A glutamine set among leucines, alanines and prolines gives this binding site its character: one polar side chain on a largely greasy helical surface. It belongs to an HTH lysR-type domain-containing protein from Pseudomonadota, a member of a family of bacterial transcription regulators, and the binder is a minibinder of 78 residues. Structures and effects alike were computed from modelled interfaces; nothing was tested by experiment.

Target sequence: MSVQPPRPRLPPLNALRAFEAAARHESFLHAAEELGVTPGAVAQQVKALEAWLRYPLFIRLAQGLRLTERGRAVLPALAGAFDALGLAVQEMRAASLRQEIRIAALPCLAQLWLAPRLARLRAAFPGLQVSVTAQEQPPNMRREPFELALFYLDSPVPGAEAVVLAEDTLFPVCSPALLQAQPLAEPRDLARHVLLRDTAWAGDWPAWLDAAGVAGIDPARGPAFSLYSLALQAAIEGGGVLIGRATLVDDPIRHGLLAAPLAPRLPAATRLTLLVPERLRHAPPMPELVAWMRAEAGR

Starting binder, the first parent: MHKRLILPARDGSPIAFFFYDPGLRPRVIAVENDDGTFNITVQLLDEDGEVVFTFHMVADDFDHATSDDGPVRVVRYR

Predicted complex (target, then binder):
């Protein structure tokens, strides 16, 4: 029955949006592009906000735009408020619109783990609009538009729950045709093979050779690839032997594209990890989706 | 069985490789930059034509795209 007291008076919300975007871009032009308005409109909204506050938020320089000390001091609280508003809007959209699940992933995981599973994921969750973007670093799960992220990690990431999907192992793989042409029955036989290398995981061959007790083999003599997926393709085509990760090579092995003729399997230092923003962890459909991802990793 | 998508450079060496589900269709977009490099976007589309996978990369060189189903159309911009 009774009406709650009104909230404190605010300046126009568009002025607050203009300030936040201009601060993040350090540019009225780029903020305008993001907001779908003109740079003059952004500048006018910021000017109006500064007038309402009675202090400046920016210093205009010959070479760009810089926050004042006071602008820098107030920005974190405002950004946090927009994050909270964004969450509320996501909940409103979920009630009346098709839900979106945007996944950020390490390039090799996007290419070799997620892409092969996307049709099953979409079949299991037909009401979801699922997309994957490959990137080298985990996103800021509180501010970037990703509901999930998939990376090899060994430590926590702020703002997200880390769900370990699998422990991983390292071991040599190669094509079955390569084995027919040149036997690989024990680790020292690697001296007669091309050792394919991934530059991001340059330590894989030294670590595995040490665990296998092999001396005198220089892994640096083989070709190096800037993307793991390229090294894997070379191995599939019979170009040499690669250190595989179980999470990436188990499927090609099961389908006969690769073989794993040597032991041991060395435990990997990082684990296949799903990051879930803390704000979304318990909101449908996230619990079911996380459970599905765990099940896929165990297949 | 998963399908394979390969993007070679003009010298034939691969610059990208993907496994993907047979129910999806690859699409490649290439923007040639002033310095001769390429901004390449690889997409996978579902049966309804919706993009469900996006991969962005920069490559020094690029020629074409092929999959297990044959040549893949590349939409080019300069």
């Amino acid at each position: 029955m009774s009406v709650q007291p009104p909230r404190p008076r605010l300046p126009p919300l568009n002025a607050l949006r203009a300030f936040e975007a201009a601060a993040r871009h350090e540019s009225f032009l780029h903020a305008a592009e993001e907001l779908g308005v003109t740079p003059g409109a952004v500048a006018q909204q910021v000017k109006a906000l500064e007038a309402w506050l009675r202090y400046p938020l920016f210093i205009r320089l010959a070479q760009g735009l810089r926050l004042t000390e006071r602008g820098r001091a107030v920005l974190p609280a405002l950004a946090g408020a927009f994050d909270a508003l964004g969450l509320a809007v996501q909940e409103m959209r979920a009630a009346s619109l098709r839900q979106e699940i945007r996944i950020a992933a390490l390039p090799c995981l996007a290419q070799l783990w997620l892409a092969p599973r996307l049709a099953r994921l979409r079949a299991a969750f037909p009401g979801l609009q699922v997309s994957v973007t490959a990137q080298e670093q985990p996103p800021n799960m509180r501010r970037e538009p990703f509901e999930l992220a998939l990376f090899y990690l060994d430590s926590p990431v702020p703002g997200a729950e880390a769900v370990v999907l699998a422990e991983d192992t390292l071991f040599p793989v190669c094509s079955p045709a390569l084995l027919q042409a040149q036997p690989l029955a024990e680790p020292r036989d690697l001296a007669r093979h091309v050792l394919l290398r991934d530059t991001a995981w340059a330590g894989d061959w030294p670590a595995w050779l040490d665990a296998a007790g092999v001396a005198g083999i220089d892994p640096a003599r083989g070709p190096a690839f800037s993307l793991y997926s390229l090294a894997l393709q070379a191995a599939i085509e019979g170009g040499g032997v690669l250190i595989g990760r179980a999470t990436l090579v188990d499927d090609p092995i099961r389908h006969g594209l690769l073989a794993a003729p040597l032991a041991p399997r060395l435990p990997a230092a990082t684990r296949l990890t799903l990051l879930v923003p803390e704000r979304l962890r318990h909101a449908p459909p996230m619990p079911e989706l996380v459970a599905w991802m765990r099940a896929e990793a165990g297949r | 069985m998963h399908k394979r998508l390969i993007l070679p450079a003009r010298d034939g060496s691969p610059i990208a490789f993907f496994f993907y589900d047979p129910g999806l269709r690859p699409r490649v977009i290439a923007v040639e930059n002033d310095d001769g490099t390429f901004n390449i976007t690889v997409q996978l589309l579902d049966e309804d034509g919706e993009v469900v996978f996006t991969f962005h990369m920069v490559a020094d060189d690029f020629d074409h795209a092929t999959s297990d189903d044959g040549p893949v159309r590349v939409v080019r911009y300069r």

The glutamine is the target's Q111. In the starting model, the binder laid three consecutive phenylalanines of strand 2 against its surroundings: F17 and F19 made backbone hydrogen bonds to Q111, and F18 packed on it. F19 also reached the target's L112, P116, L232, I236, P252 and L257. On strand 5, F53 and F55 covered the target's A110, A115, L118, V132 and A134, while T54 paired backbone to backbone with V132. Charges framed the site, with the binder's R4 facing the target's E237, D46 facing R122, and E50 facing R98.

The first edit, L24A, fell in a binder loop, where L24 made only light contact with the target's A115 and L118. On the matter of L24A, predicted binding was essentially unaffected, and the parent kept L24. The new contacts could not be modelled reliably, but a side chain that touched so little probably had little to lose when trimmed to a methyl group.

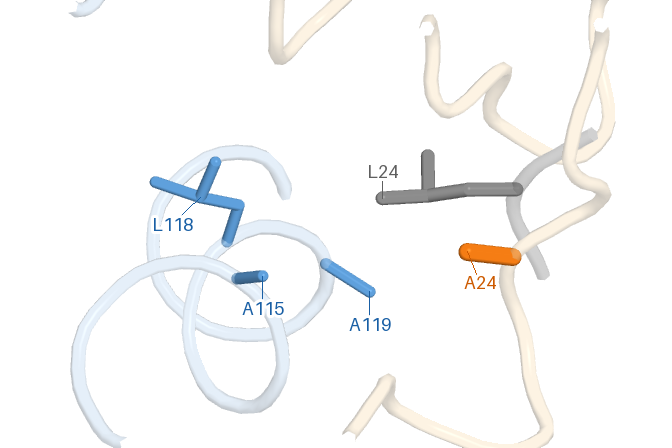
Close-up of L24A, with the old side chain in gray, the new one in orange and the target's A115, L118 and A119 in blue. Only one of the repeated predictions is pictured each time, with dashes for its possible hydrogen bonds; some don't hold up in repeat predictions, and the text doesn't count them.

A16Y came next, in strand 2 of the binder, where the small A16 just met the target's L230. Where A16Y was made, this binder's predicted affinity fell, and A16 stayed. No dependable picture of Y16 emerged. The likely reason is size: a bulky phenol ring had to fit where a single methyl group had been.

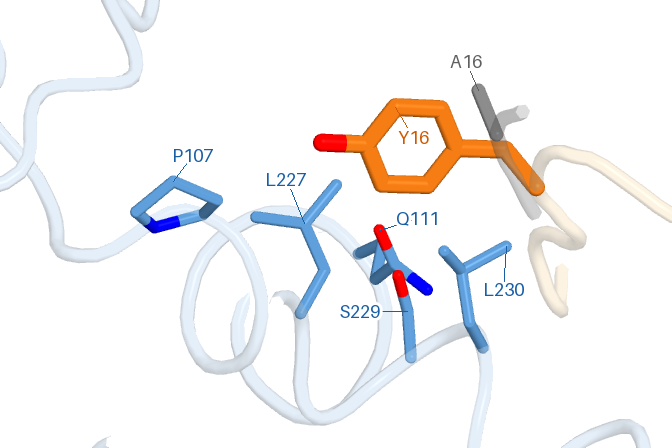
Close-up of A16Y beside the target's P107, Q111, L227, S229 and L230.

F19W exchanged one aromatic residue for a larger one at the centre of strand 2. The old F19 paired through its backbone with the target's Q111 and packed on L112, P116, L232, I236, P252 and L257. Variant F19W, scored against the target: about the same predicted affinity. The parent retained F19. The placement of W19 was uncertain, though an indole is also broad, flat and largely nonpolar, so it may have served the same greasy surroundings.

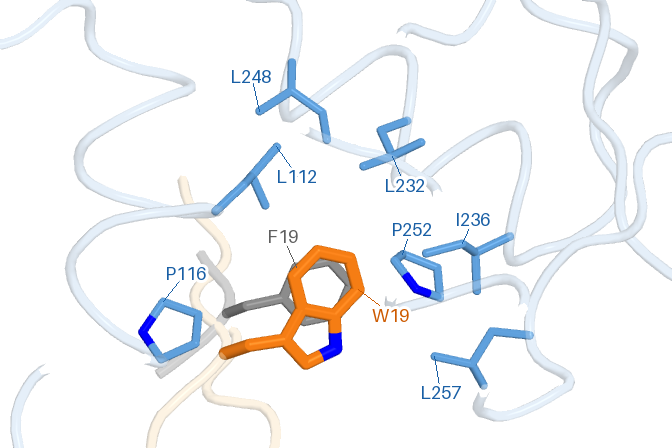
Close-up of F19W with the target's L112, P116, L232, I236, P252 and L257 among the residues drawn.

F18Q changed the neighbouring residue of strand 2, whose aromatic ring packed on the target's Q111. On the matter of F18Q, predicted binding suffered, and F18 remained in the parent. The model did not settle where Q18 went. An amide can form hydrogen bonds, but it lacks the broad ring face of phenylalanine, and that lost surface probably mattered more.

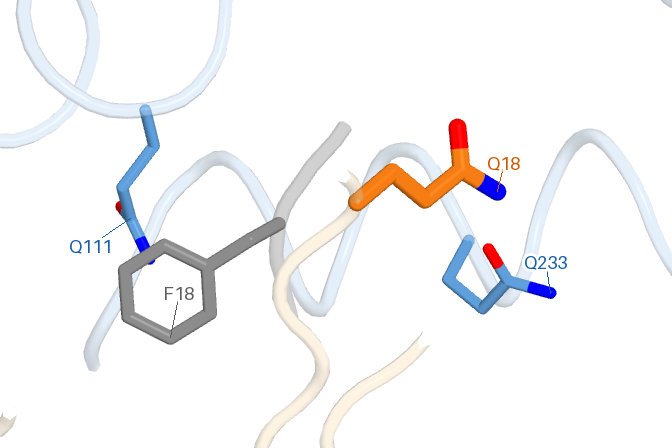
Close-up of F18Q with the target's Q111 and Q233.

L44V shortened a side chain on strand 4, where the binder's L44 packed on the target's A115. Where L44V was made, the modelled affinity declined, and the parent held on to L44. The contacts of V44 could not be assigned with confidence. Valine is just as nonpolar as leucine in character but shorter, so reduced reach toward the target is the simplest inference.

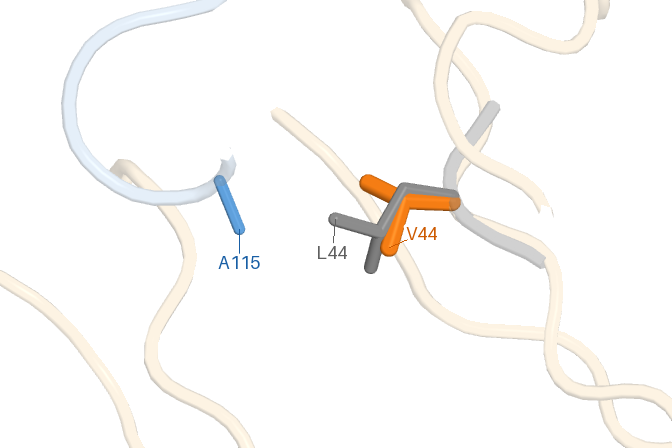
Close-up of L44V, the variant laid onto the earlier design's pose, with the target's A115.

D21P replaced an acidic loop residue with proline. In the parent, the binder's D21 packed on the target's A119. Variant D21P, scored against the target: a gain in predicted affinity. P21 therefore entered the parent. It kept the contact with A119 and added one with the target's P116. A compact, uncharged ring probably suits this nonpolar patch better than a carboxylate does.

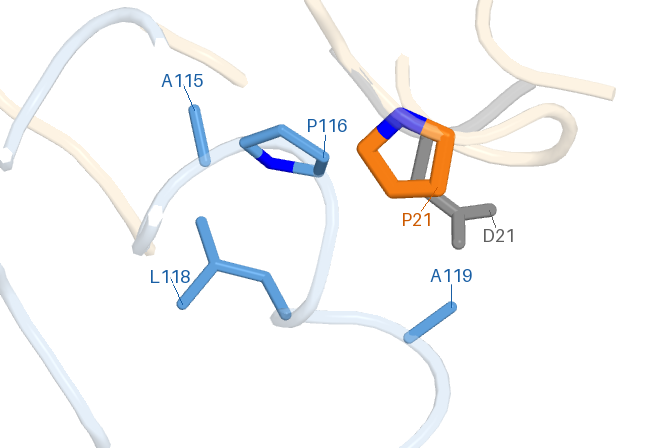
Close-up of D21P with the target's A115, P116, L118 and A119.

P21V then tested the same loop position with another nonpolar residue, in place of the ring that now packed on the target's P116 and A119. On the matter of P21V, predicted binding suffered badly, and P21 stayed. V21 had no trustworthy placement. Since valine is uncharged and nonpolar too, losing the aspartate's charge cannot be the whole story of this position; proline's rigid ring, which restricts the backbone, may be what valine failed to supply.

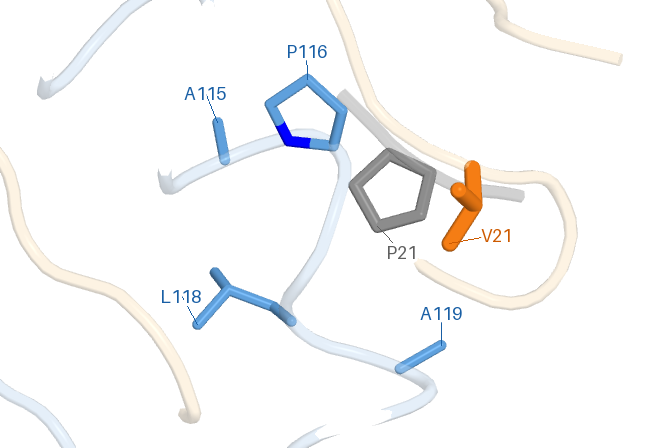
Close-up of P21V with the target's A115, P116, L118 and A119.

F18K returned to strand 2 and to the ring packed on the target's Q111, this time putting a long, positively charged side chain there. Where F18K was made, this binder's computed affinity dropped steeply. The parent kept F18. The model gave no firm contacts for K18. As with glutamine at this position, the aromatic surface was gone, and lysine also brought a charge that prefers water to a largely nonpolar interface.

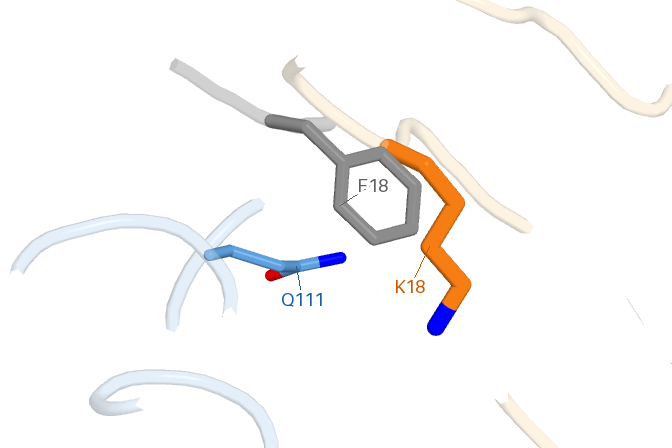
Close-up of F18K with the target's Q111.

F19M placed a flexible, unbranched side chain at the centre of strand 2. In the current parent, F19 paired through its backbone with the target's Q111 and packed on L112, P116, P252 and L257. Variant F19M, scored against the target: a loss in predicted affinity. F19 remained. M19 made only slight contact with Q111, L112, A115, P116 and L257, and the backbone pairing was no longer seen. Methionine is nonpolar but has no flat ring, so it probably filled the space less well.

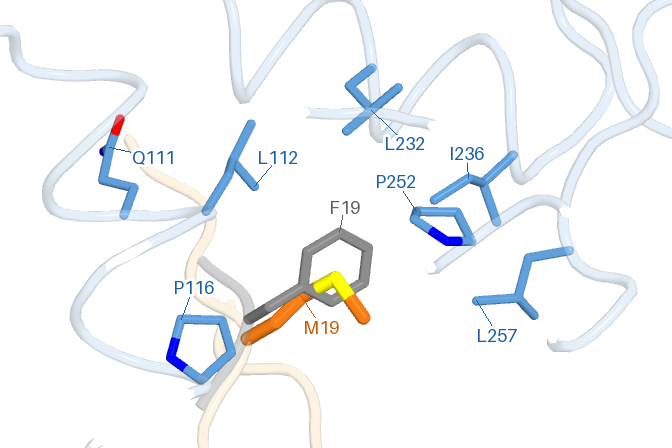
Close-up of F19M with the target's Q111, L112, P116, L232, I236, P252 and L257.

A16G+F19W joined two edits in strand 2. The old A16 lightly met the target's L230, and F19 had the Q111 pairing and the packing just described. On the matter of A16G+F19W, predicted binding suffered, and the parent kept both A16 and F19. G16 still grazed L230, whereas W19 now packed on the target's I236 alone. Elsewhere, the binder's M1 lost H255 and F17 lost L112. Tryptophan alone had been tolerated in the earlier parent, before P21 was present, so the loss cannot be pinned on either edit; the thinner set of contacts is its most visible correlate.

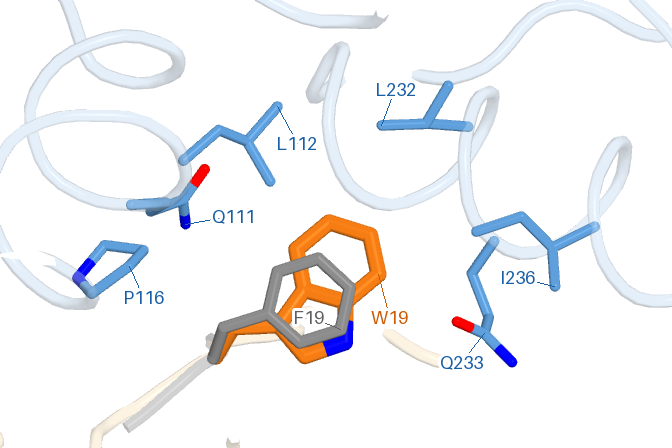
Close-up of F19W, the old binder laid onto the new pose, with the target's Q111, L112, P116, L232, Q233 and I236.

I15L was a subtle edit near the start of strand 2, where the binder's I15 lightly touched the target's L227 and L230. Where I15L was made, the modelled affinity slipped clearly, and I15 stayed. L15 could not be placed reliably. The two residues are isomers, equal in atoms and similarly nonpolar, which leaves the shape of the side chain as the probable cause.

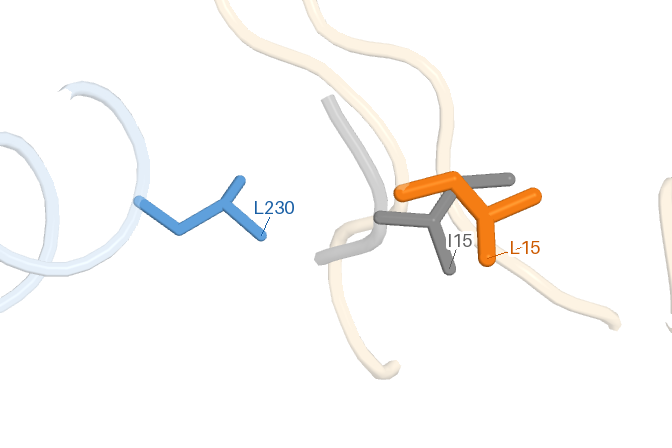
Close-up of I15L with the target's L230.

T54S removed one methyl group from the middle of strand 5, where T54 paired backbone to backbone with the target's V132. Variant T54S, scored against the target: a gain in predicted affinity. S54 joined P21 in the parent. The pairing with V132 was unchanged, so the listed contacts do not explain the improvement. Serine's smaller size may have eased the fit, but that is only a guess.

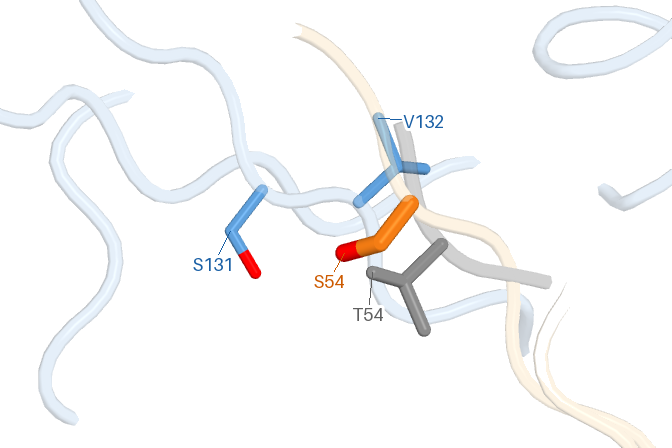
Close-up of T54S with the target's S131 and V132.

V51P+T66V altered two binder loops. The backbone of V51 made a hydrogen bond to the target's Q129, while T66 had no lasting contact with the target. On the matter of V51P+T66V, predicted binding improved, and both P51 and V66 were carried forward. Yet P51 merely brushed Q129, its hydrogen bond gone, and V66 still touched nothing steadily. The contacts therefore do not account for the gain, nor can it be divided between the edits. A stiffer loop at P51 is one possibility.

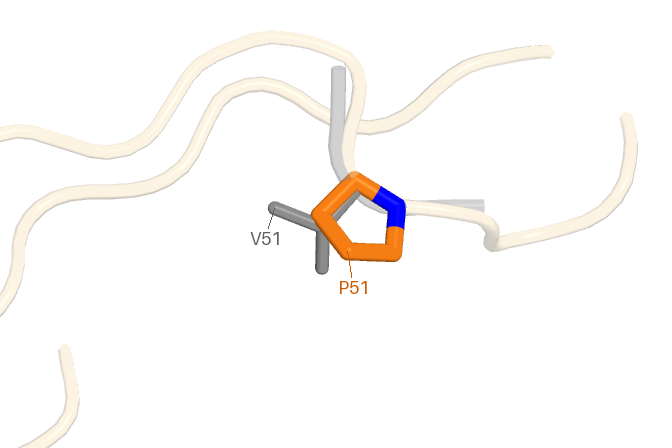
Close-up of V51P, with no target residue close enough to be drawn.

F55Y added a hydroxyl group to an aromatic ring on strand 5. The binder's F55 packed on the target's A110, Q111 and A134. Where F55Y was made, this binder's predicted affinity climbed, and Y55 entered the parent. The new ring kept all three contacts, added V132 and formed a hydrogen bond to Q111. Tyrosine probably suits this spot because its ring serves the nonpolar neighbours while its hydroxyl answers the glutamine.

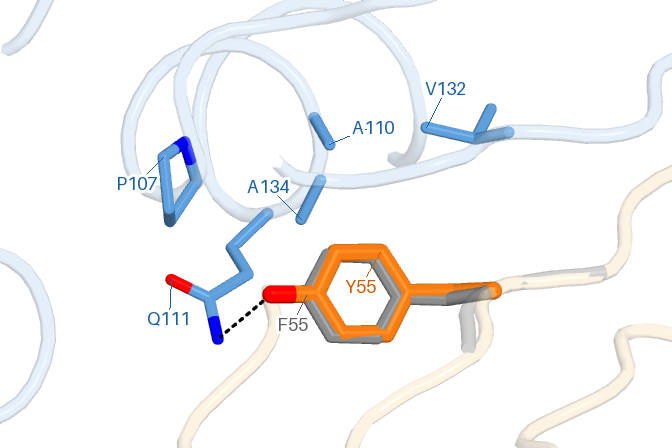
Close-up of F55Y with the target's P107, A110, Q111, V132 and A134.

I15V+Y55F trimmed I15, which lightly touched the target's L227 and L230, and took the hydroxyl from Y55, which packed on A110, Q111, V132 and A134 and hydrogen-bonded to Q111. Variant I15V+Y55F, scored against the target: a large loss in predicted affinity. The parent kept I15 and Y55. V15 still skimmed both leucines; F55 packed on P107, Q111, A134 and L227, without the hydrogen bond. The binder's F53 gained A110, but P14 lost L230, and F19 lost L232 and I236. The missing hydroxyl plausibly contributed, though the share of each edit remains unknown.

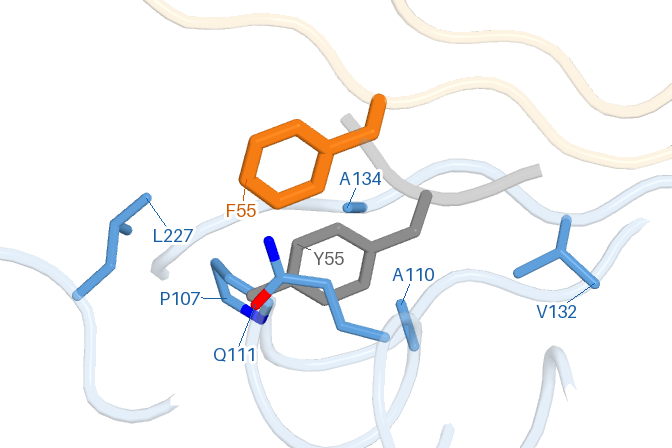
Close-up of Y55F with the target's P107, A110, Q111, V132, A134 and L227.

The best design thus carried D21P, V51P, T54S, F55Y and T66V, and its predicted affinity was far better than that of the starting binder.

Final binder: MHKRLILPARDGSPIAFFFYPPGLRPRVIAVENDDGTFNITVQLLDEDGEPVFSYHMVADDFDHAVSDDGPVRVVRYR

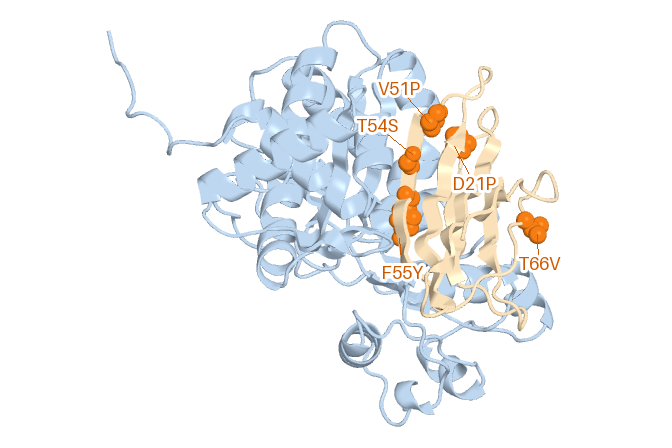
The whole final complex, with the target in pale blue, the binder in pale orange and the side chains that differ from the start as orange spheres.

What the predictions favored was a broad nonpolar surface with polar groups at a few chosen points. At the target's Q111, they favored an aromatic ring at binder position 18, where glutamine and lysine both fared worse, and tyrosine at 55, which offers both a ring and a hydroxyl. Position 19 called for a large aromatic side chain to fill the pocket of L112, P116, L232, I236, P252 and L257: methionine fell short, and tryptophan was neutral alone but part of a losing pair. Near P116 and A119, proline at 21 was preferred to both aspartate and valine, so a nonpolar character alone was not enough.

Around these, position 44 favored leucine's reach over valine, and 15 favored isoleucine over leucine, with valine there judged only alongside another edit. Position 16 disfavored the bulk of tyrosine; glycine was never tried alone. Serine at 54 preserved the strand pairing, which in the final model joined the binder to V130 and V132. P51 and V66 are supported only as a pair. The charged partners, R4 with the target's E237 and D46 with R122, persisted in the final model but were never varied, so keeping them is a sensible expectation, not a tested lesson.